The target was an HMA (heavy-metal-associated) domain-containing protein, and the binder was an antibody Fv with heavy and light variable domains.

Target sequence: MEENNMKKKFKLQDLDCANCAAKMEEAIKKIEGVSDATVSFMAQKMTIEADDSRFDEIMKEVVSVCRKVEPDCVILL

Starting design: VH: QVQLVQSGAEVKKPGASVKVSCKASGYSFFFYVINWVRQAPGQGLEWMGWITPIQGATDYAQKVQGRVTMTADTSTSTAYMDLRSLRSDDTAVYYCARVDHDEDDIFESVWGQGTTVTVSS VL: DIVMTQTPLSLSVTPGQPASISCKSSQSLLDGDGDTRLYWYLQKPGQPPQLLIYEVSNRFSGVPDRFSGSGSGTDFTLKISRVEAEDVGIYYCMQDLEFPLTFGQGTKVEIK

In silico complex, binder last:
Amino acid sequence: MEENNMKKKFKLQDLDCANCAAKMEEAIKKIEGVSDATVSFMAQKMTIEADDSRFDEIMKEVVSVCRKVEPDCVILL
Amino acid sequence: QVQLVQSGAEVKKPGASVKVSCKASGYSFFFYVINWVRQAPGQGLEWMGWITPIQGATDYAQKVQGRVTMTADTSTSTAYMDLRSLRSDDTAVYYCARVDHDEDDIFESVWGQGTTVTVSS
Amino acid sequence: DIVMTQTPLSLSVTPGQPASISCKSSQSLLDGDGDTRLYWYLQKPGQPPQLLIYEVSNRFSGVPDRFSGSGSGTDFTLKISRVEAEDVGIYYCMQDLEFPLTFGQGTKVEIK
Repeated sequence: MEENNMKKKFKLQDLDCANCAAKMEEAIKKIEGVSDATVSFMAQKMTIEADDSRFDEIMKEVVSVCRKVEPDCVILL
Repeated sequence: QVQLVQSGAEVKKPGASVKVSCKASGYSFFFYVINWVRQAPGQGLEWMGWITPIQGATDYAQKVQGRVTMTADTSTSTAYMDLRSLRSDDTAVYYCARVDHDEDDIFESVWGQGTTVTVSS
Repeated sequence: DIVMTQTPLSLSVTPGQPASISCKSSQSLLDGDGDTRLYWYLQKPGQPPQLLIYEVSNRFSGVPDRFSGSGSGTDFTLKISRVEAEDVGIYYCMQDLEFPLTFGQGTKVEIK
């Protein structure tokens, strides 16, 4: 149920390649409750649109999946 | 409501250390960056660094690199700033702040009440 | 580091009159996403800073519409259409395009 979605944008630090950005984006989109995601290498930002009621829980998983792709990348939440 | 509550005023001698606490409530502490900013008497604001509680990552201003350690205890929702080898020019009010921004016109900005640290010889 | 320069450093204003504060950055504050990372804070006497304006021109929640921000690139302005007694304090511009976060020197606004 995704009737109340929240959309937030976060700065990234040490995102080193566009392919890594694409992999992170793909992984985030697979998380339950995420309706859309973008990870921009050029802007060094990500955007997450996800279930408002579970947003913090979802962001914990976002950090986890992104760490597997790019361990040195910091999401400035 | 989102709050940051800081520890009380400290008076120190040069060469000592000070550890300021910043307790968060009203939000999921471990997800969000905590910035530390200080203000010397009659002076402007000076950024000192940040910590990301969930990742444990930090970044420090060059002026304090090597003398500062920022930590977070997620079990108590408390961030700490430890400044060592104090000098008289470290006399300032120290703030913790959550400087958040949201691209859909909702923006959270919360500052602690400040902690006065006085370093006098 | 991005240097933020405010003018004037002090303003003495008759109540009900307008005030204008300039902030210039040493480089463009436009990010790769098209957002301009310029913020205005007010620090009232004895209080921590409070956010007024985010991303150049957006008023933060609860901020009166007499406050407005404008500008682009490196040149920014905060305007108060009619200064009230509660507006007394020190105004800071700030950038968060890159670390370290940097602030202008502050503009002290007083009532005549």

The site on the target combined lysine-rich strands (K7, K8, K9, K11 and K45), a helix face (D56, M59, K60 and V63) and a hydrophobic tail (V74 to L77). At the start, heavy CDR-H1 and CDR-H2 covered the helix and tail, while acidic residues in heavy CDR-H3 and light CDR-L1 faced the strands. Numbering here runs sequentially along each chain, without an antibody scheme. All structures and binding effects were computed, and none was measured. Each candidate was built on and compared with the incumbent, the best design up to that point.

The first candidate, heavy D102S with light R37E, was predicted to perform better than the starting design. In CDR-L1, light R37 had held a positive charge near target K45, a repulsion that glutamate removed. Heavy S102, in CDR-H3, only grazed target K8 and K9, and light D96 gained a salt bridge to target K11. Charge relief was a plausible cause, although the substitutions were not separated. Both were kept.

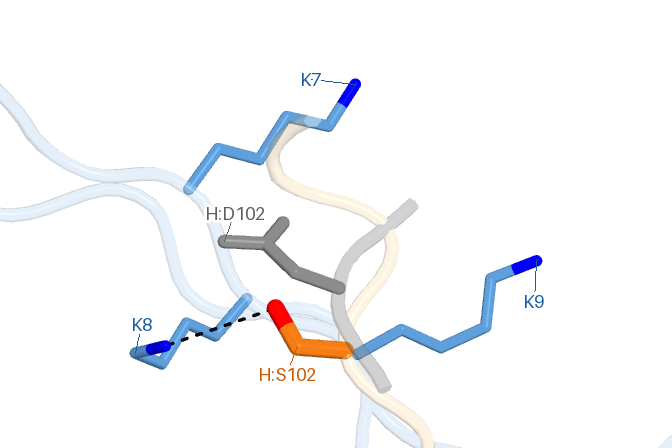
Heavy D102S beside target K7, K8 and K9, with the old side chain in gray, the new one in orange and target residues in blue. Only one of the repeated predictions is pictured each time, with dashes for its possible hydrogen bonds; a bond that most other predictions lack is treated as absent in the text.

With heavy F31M and D105S, the modelled interface bound better, and both were carried forward. In CDR-H1, heavy F31 had rested against target D56, M59 and L77. Methionine traded target L77 for F55, and heavy I54 gained contact with target K60. A flexible side chain may have fitted the helix more easily, but heavy D105S could also have contributed, though neither residue there made lasting contact.

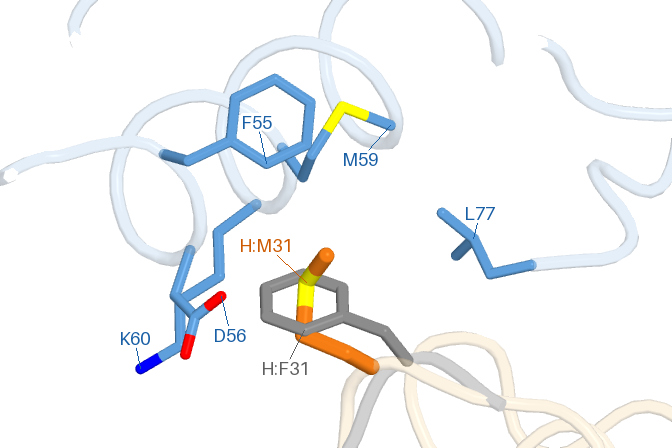
Heavy F31M with target F55, D56, M59, K60 and L77.

For heavy S102T with D104P, the prediction was essentially no change in affinity, so the incumbent stayed. Threonine lay against target K9 and F10, where serine had only brushed K8, and proline gave up a marginal contact with target K7. Meanwhile, heavy E103 lost its packing and salt bridge with target K9. Gains and losses within CDR-H3 may have cancelled.

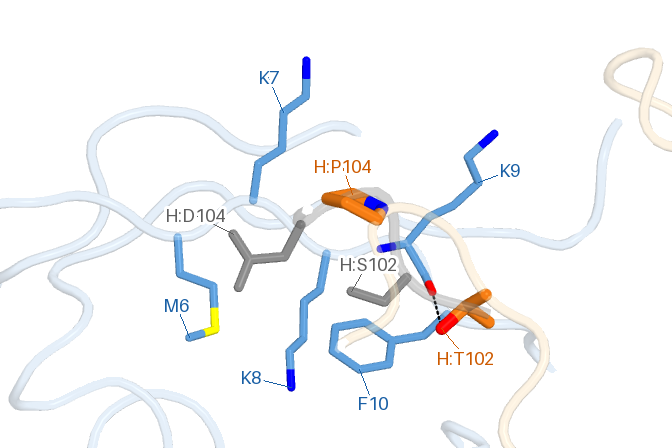
Heavy S102T and D104P along target residues M6 to F10.

Heavy M31Y with light D31E was flagged for a predicted loss of affinity and was dropped. Tyrosine retained methionine's partners, reached target L77 and added hydrogen bonds to target F55 and D56. Light E31 bridged to target K11 as well as K45. However, heavy I54 lost target K60 and L77, and light D33 lost target A43. The larger residues may have won their contacts at their neighbours' expense.

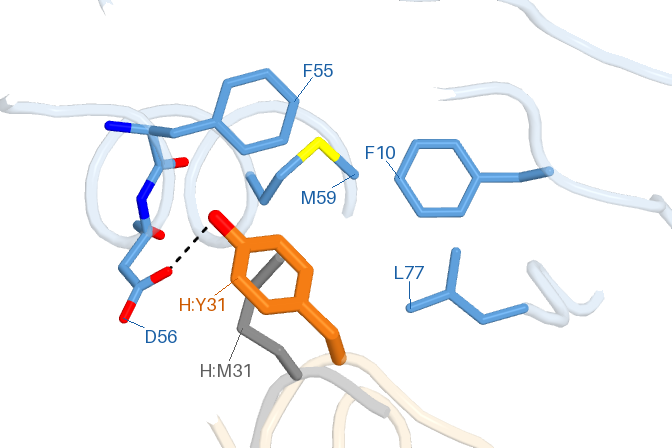
Heavy M31Y among target F10, F55, D56, M59 and L77.

Together, heavy F30Y and M31F decreased the computed affinity, and neither was kept. Heavy F30 had touched target D56 and K60, whereas tyrosine held only K60. Heavy F31 exchanged target F55 for L77, and heavy I54 again lost target K60. That recurring loss suggested that a ring at heavy position 31 disturbed nearby packing.

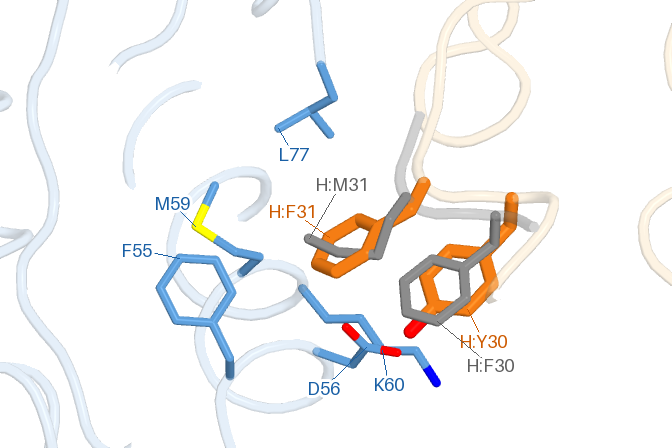
Heavy M31F and F30Y with target F55, D56, M59, K60 and L77.

In the presence of heavy F30D alone, predicted binding appeared unaffected, and the incumbent stood. Aspartate replaced the ring's packing on target D56 and K60 with a salt bridge to K60. Heavy Y32 gained a hydrogen bond to target D56, while heavy I54 lost target L77. Lysine offers both a hydrocarbon stem and a charged tip, so it can partner either kind of residue.

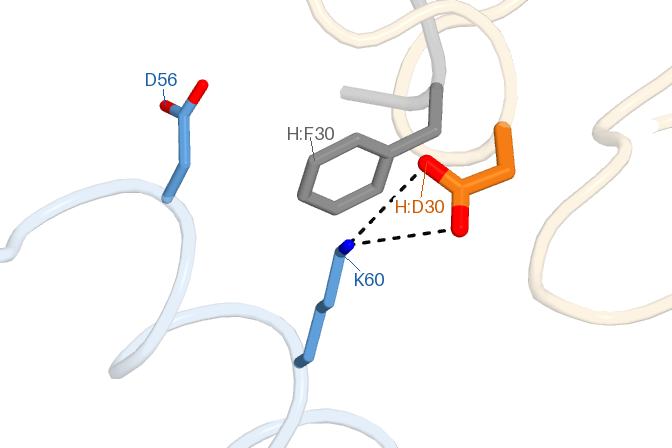
Heavy F30D beside target D56 and K60.

The heavy V33K candidate was predicted to perform far worse than the incumbent and was discarded. This CDR-H1 valine had nestled against target L76 and L77. Lysine preserved the backbone hydrogen bond to target L77 but packed only against L76. The likely cost was placing a long, charged side chain in a hydrophobic spot with no compensating partner.

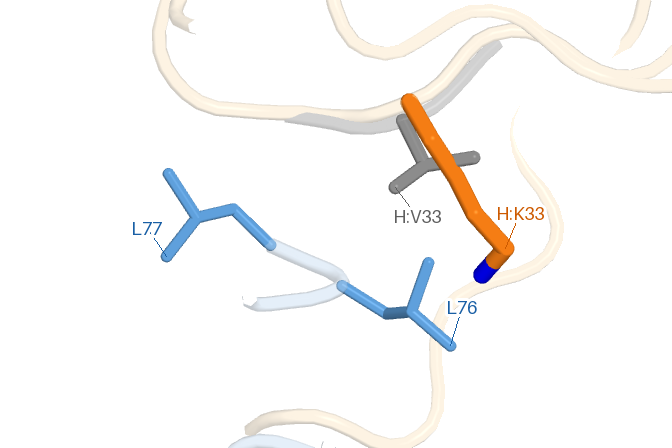
Heavy V33K beside target L76 and L77.

With light E37G, the modelled interface bound about as well as before, and glutamate was retained. In the incumbent, light E37 formed salt bridges to target K11 and K45, and glycine made neither. Those bridges therefore seemed dispensable, and any earlier benefit at this position probably came from removing arginine.

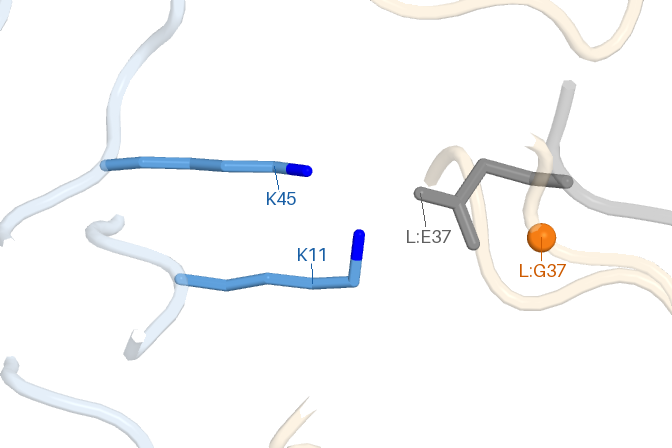
Light E37G with target K11 and K45.

For heavy S28M with I54R, the predicted outcome was a large loss of affinity, and the pair was rejected. Heavy S28 had hydrogen-bonded to target D56, and heavy I54, in CDR-H2, had sat among target M59, K60, V63 and L77. The candidate could not be placed reliably, so its contacts were unknown. Arginine would plausibly suit that hydrophobic, lysine-edged patch poorly, but either substitution could have been responsible.

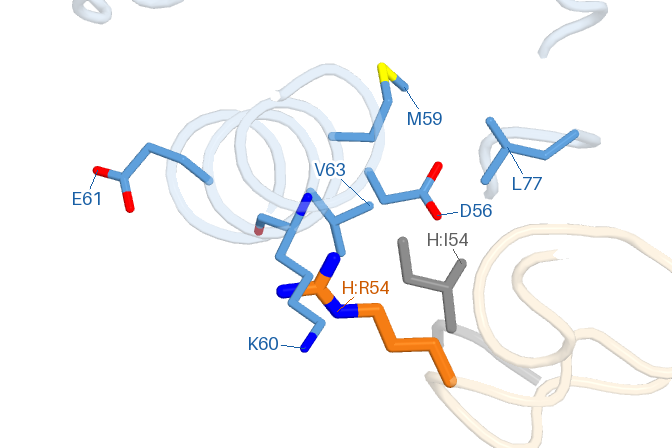
Heavy I54R, laid onto the earlier design's pose, near target M59, K60, V63 and L77.

Heavy F30Y with Y32G registered as roughly neutral for predicted affinity and was not adopted. Heavy Y30 again kept target K60 and lost D56. Glycine removed the hydrogen bond from heavy Y32 to target K8 and its packing against target L77. The contacts did not explain why these losses were tolerated.

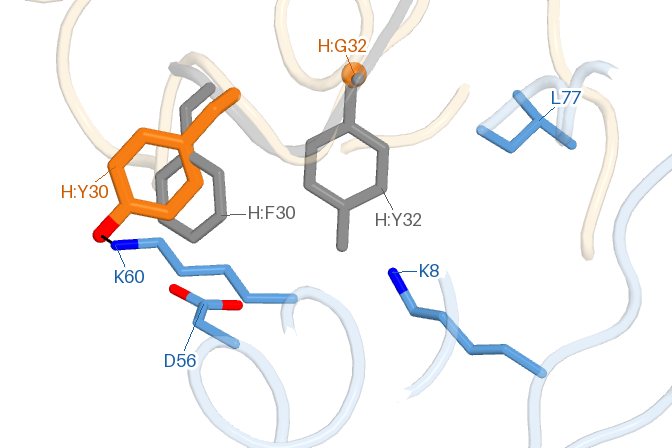
Heavy F30Y and Y32G with target K8, D56, K60 and L77.

Combining heavy S28G and F30L lowered the computed affinity, leaving the incumbent in place. Glycine lost serine's hydrogen bond to target D56, and leucine touched target K60 but no longer D56. Heavy D104 gained contact with target K8. Since heavy position 30 had tolerated other residues, the missing hydrogen bond was the likelier cause, though it was not tested alone.

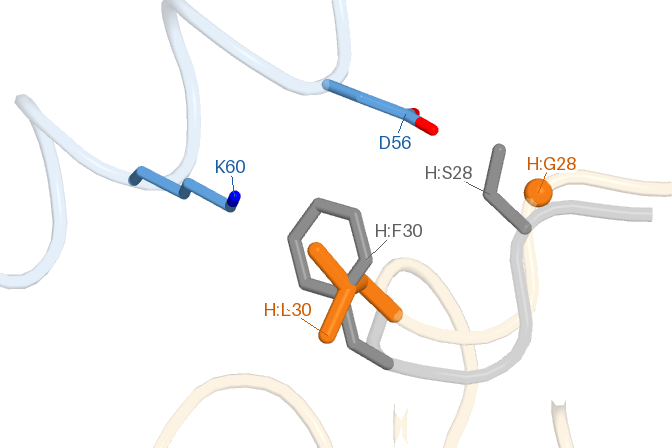
Heavy F30L and S28G beside target D56 and K60.

With heavy E108M, predicted binding appeared greatly enhanced, and this candidate became the incumbent. Neither residue at this CDR-H3 position made sustained contact with the target. Elsewhere, heavy H101 gained packing against target K8 and a hydrogen bond to the K9 backbone, and heavy M31 reached target L77. Heavy Y32, Q55 and E103 each lost a contact. The effect was presumably indirect, perhaps because exchanging a charge for a hydrophobic side chain helped the loop settle against the strand.

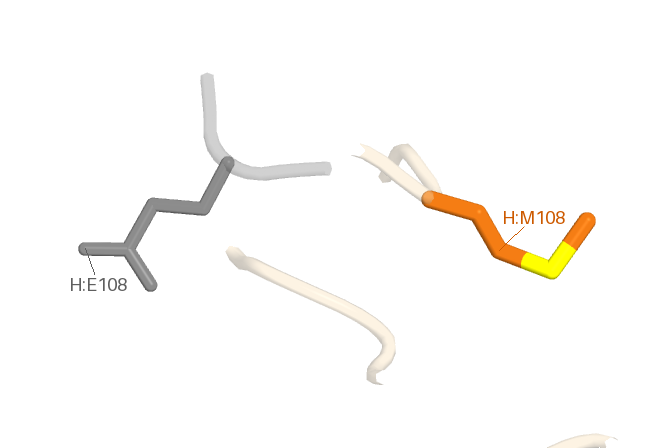
Heavy E108M, with the old binder laid onto the new pose and no target residue close enough to draw.

The candidate carrying heavy I106W and light D35N performed on par with the incumbent in the prediction and was set aside. Heavy I106, in CDR-H3, had lain across target K9, F10 and K11, and tryptophan swapped F10 for K45. Light N35 gave up salt bridges to target K9 and K45, while heavy E103 gained one to target K7 and heavy H101 changed hydrogen-bond partners. These shifts may have offset one another.

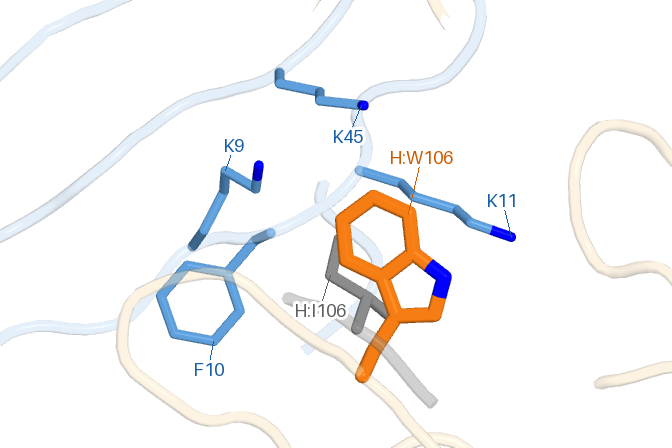
Heavy I106W with target K9, F10, K11 and K45.

With heavy F30D and I54L, the modelled interface bound better, and both were kept. Aspartate again turned packing against target K60 into a salt bridge. Leucine held target K60 and L77 but released V63. Heavy M31 shifted from target M59 and L77 to K60, and light D35 lost its bridge to target K45. Heavy F30D had been neutral in an earlier incumbent, so the gain may have needed the leucine or the changed background.

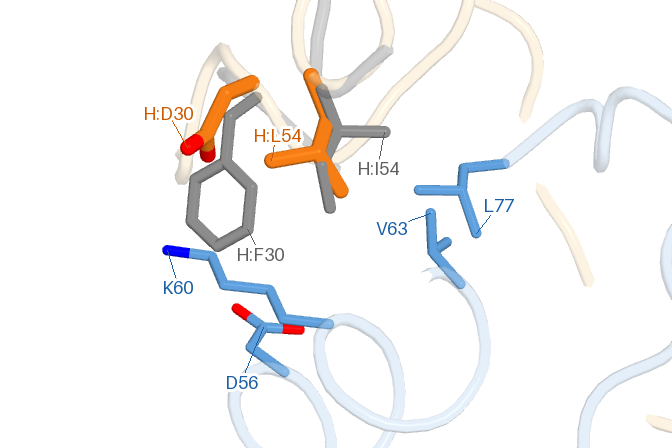
Heavy I54L and F30D with target D56, K60, V63 and L77.

For light D33L, affinity was predicted to stay about the same, and aspartate remained. Leucine surrendered this CDR-L1 residue's salt bridges to target K9 and K45 and packed against target S40, A43 and K45. Light E55 picked up a bridge to target K9, while light D96 lost a hydrogen bond to target K11. New packing and a substitute acid apparently covered the losses.

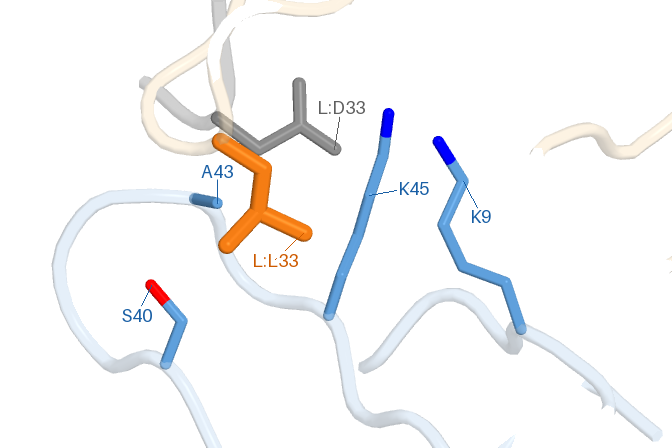
Light D33L among target K9, S40, A43 and K45.

Heavy L54E with light F99Q was marked by a predicted drop in affinity and was not kept. Glutamate held target L77 but lost leucine's contact with target K60, forming no salt bridge in return. In CDR-L3, light F99 had leaned on target L76, whereas glutamine merely skimmed target Q13. Heavy M31 regained target L77 and light D35 regained target K45, but making two hydrophobic contact residues polar probably outweighed this.

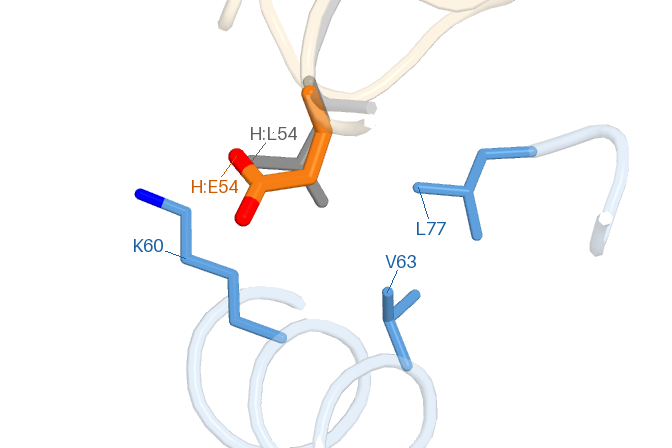
Heavy L54E beside target K60, V63 and L77.

The best design overall carried heavy F30D, F31M, I54L, D102S, D105S and E108M with light R37E. It was predicted to bind far better than the start, and its interface was modelled with confidence.

Final design: VH: QVQLVQSGAEVKKPGASVKVSCKASGYSFDMYVINWVRQAPGQGLEWMGWITPLQGATDYAQKVQGRVTMTADTSTSTAYMDLRSLRSDDTAVYYCARVDHSEDSIFMSVWGQGTTVTVSS VL: DIVMTQTPLSLSVTPGQPASISCKSSQSLLDGDGDTELYWYLQKPGQPPQLLIYEVSNRFSGVPDRFSGSGSGTDFTLKISRVEAEDVGIYYCMQDLEFPLTFGQGTKVEIK

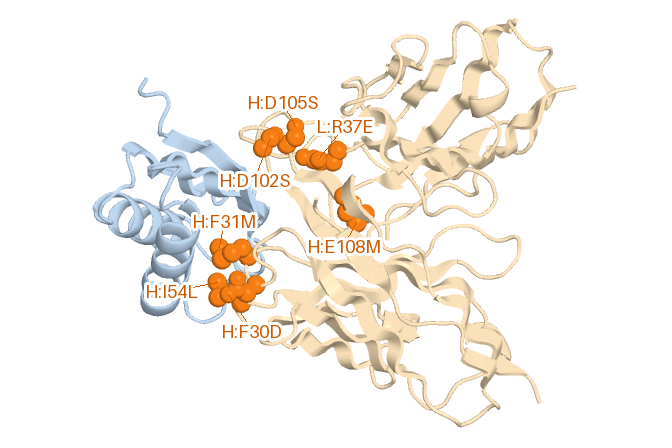
The final complex, with the target in pale blue, the binder in pale orange and side chains that differ from the start as orange spheres.

Taken together, the predictions favored hydrophobic cover for the target's tail, supplied by heavy V33, W50 and L54 and light F99. Along the helix, they favored a hydrogen-bonding serine at heavy 28 and a flexible methionine at heavy 31, with aspartate at heavy 30 alongside leucine at heavy 54. At the strands, the best design used heavy H101 to D104 for hydrogen bonds and heavy I106 for packing, with methionine preferred to glutamate at heavy 108, away from direct contact. Light-chain acids faced the target's lysines, although individual salt bridges were expendable.

The clearest thing to avoid was lysine at heavy 33. Evidence from paired substitutions also argued, less firmly, against charge at heavy 54, rings at heavy 31, loss of serine at heavy 28, a polar residue at light 99 and arginine at light 37.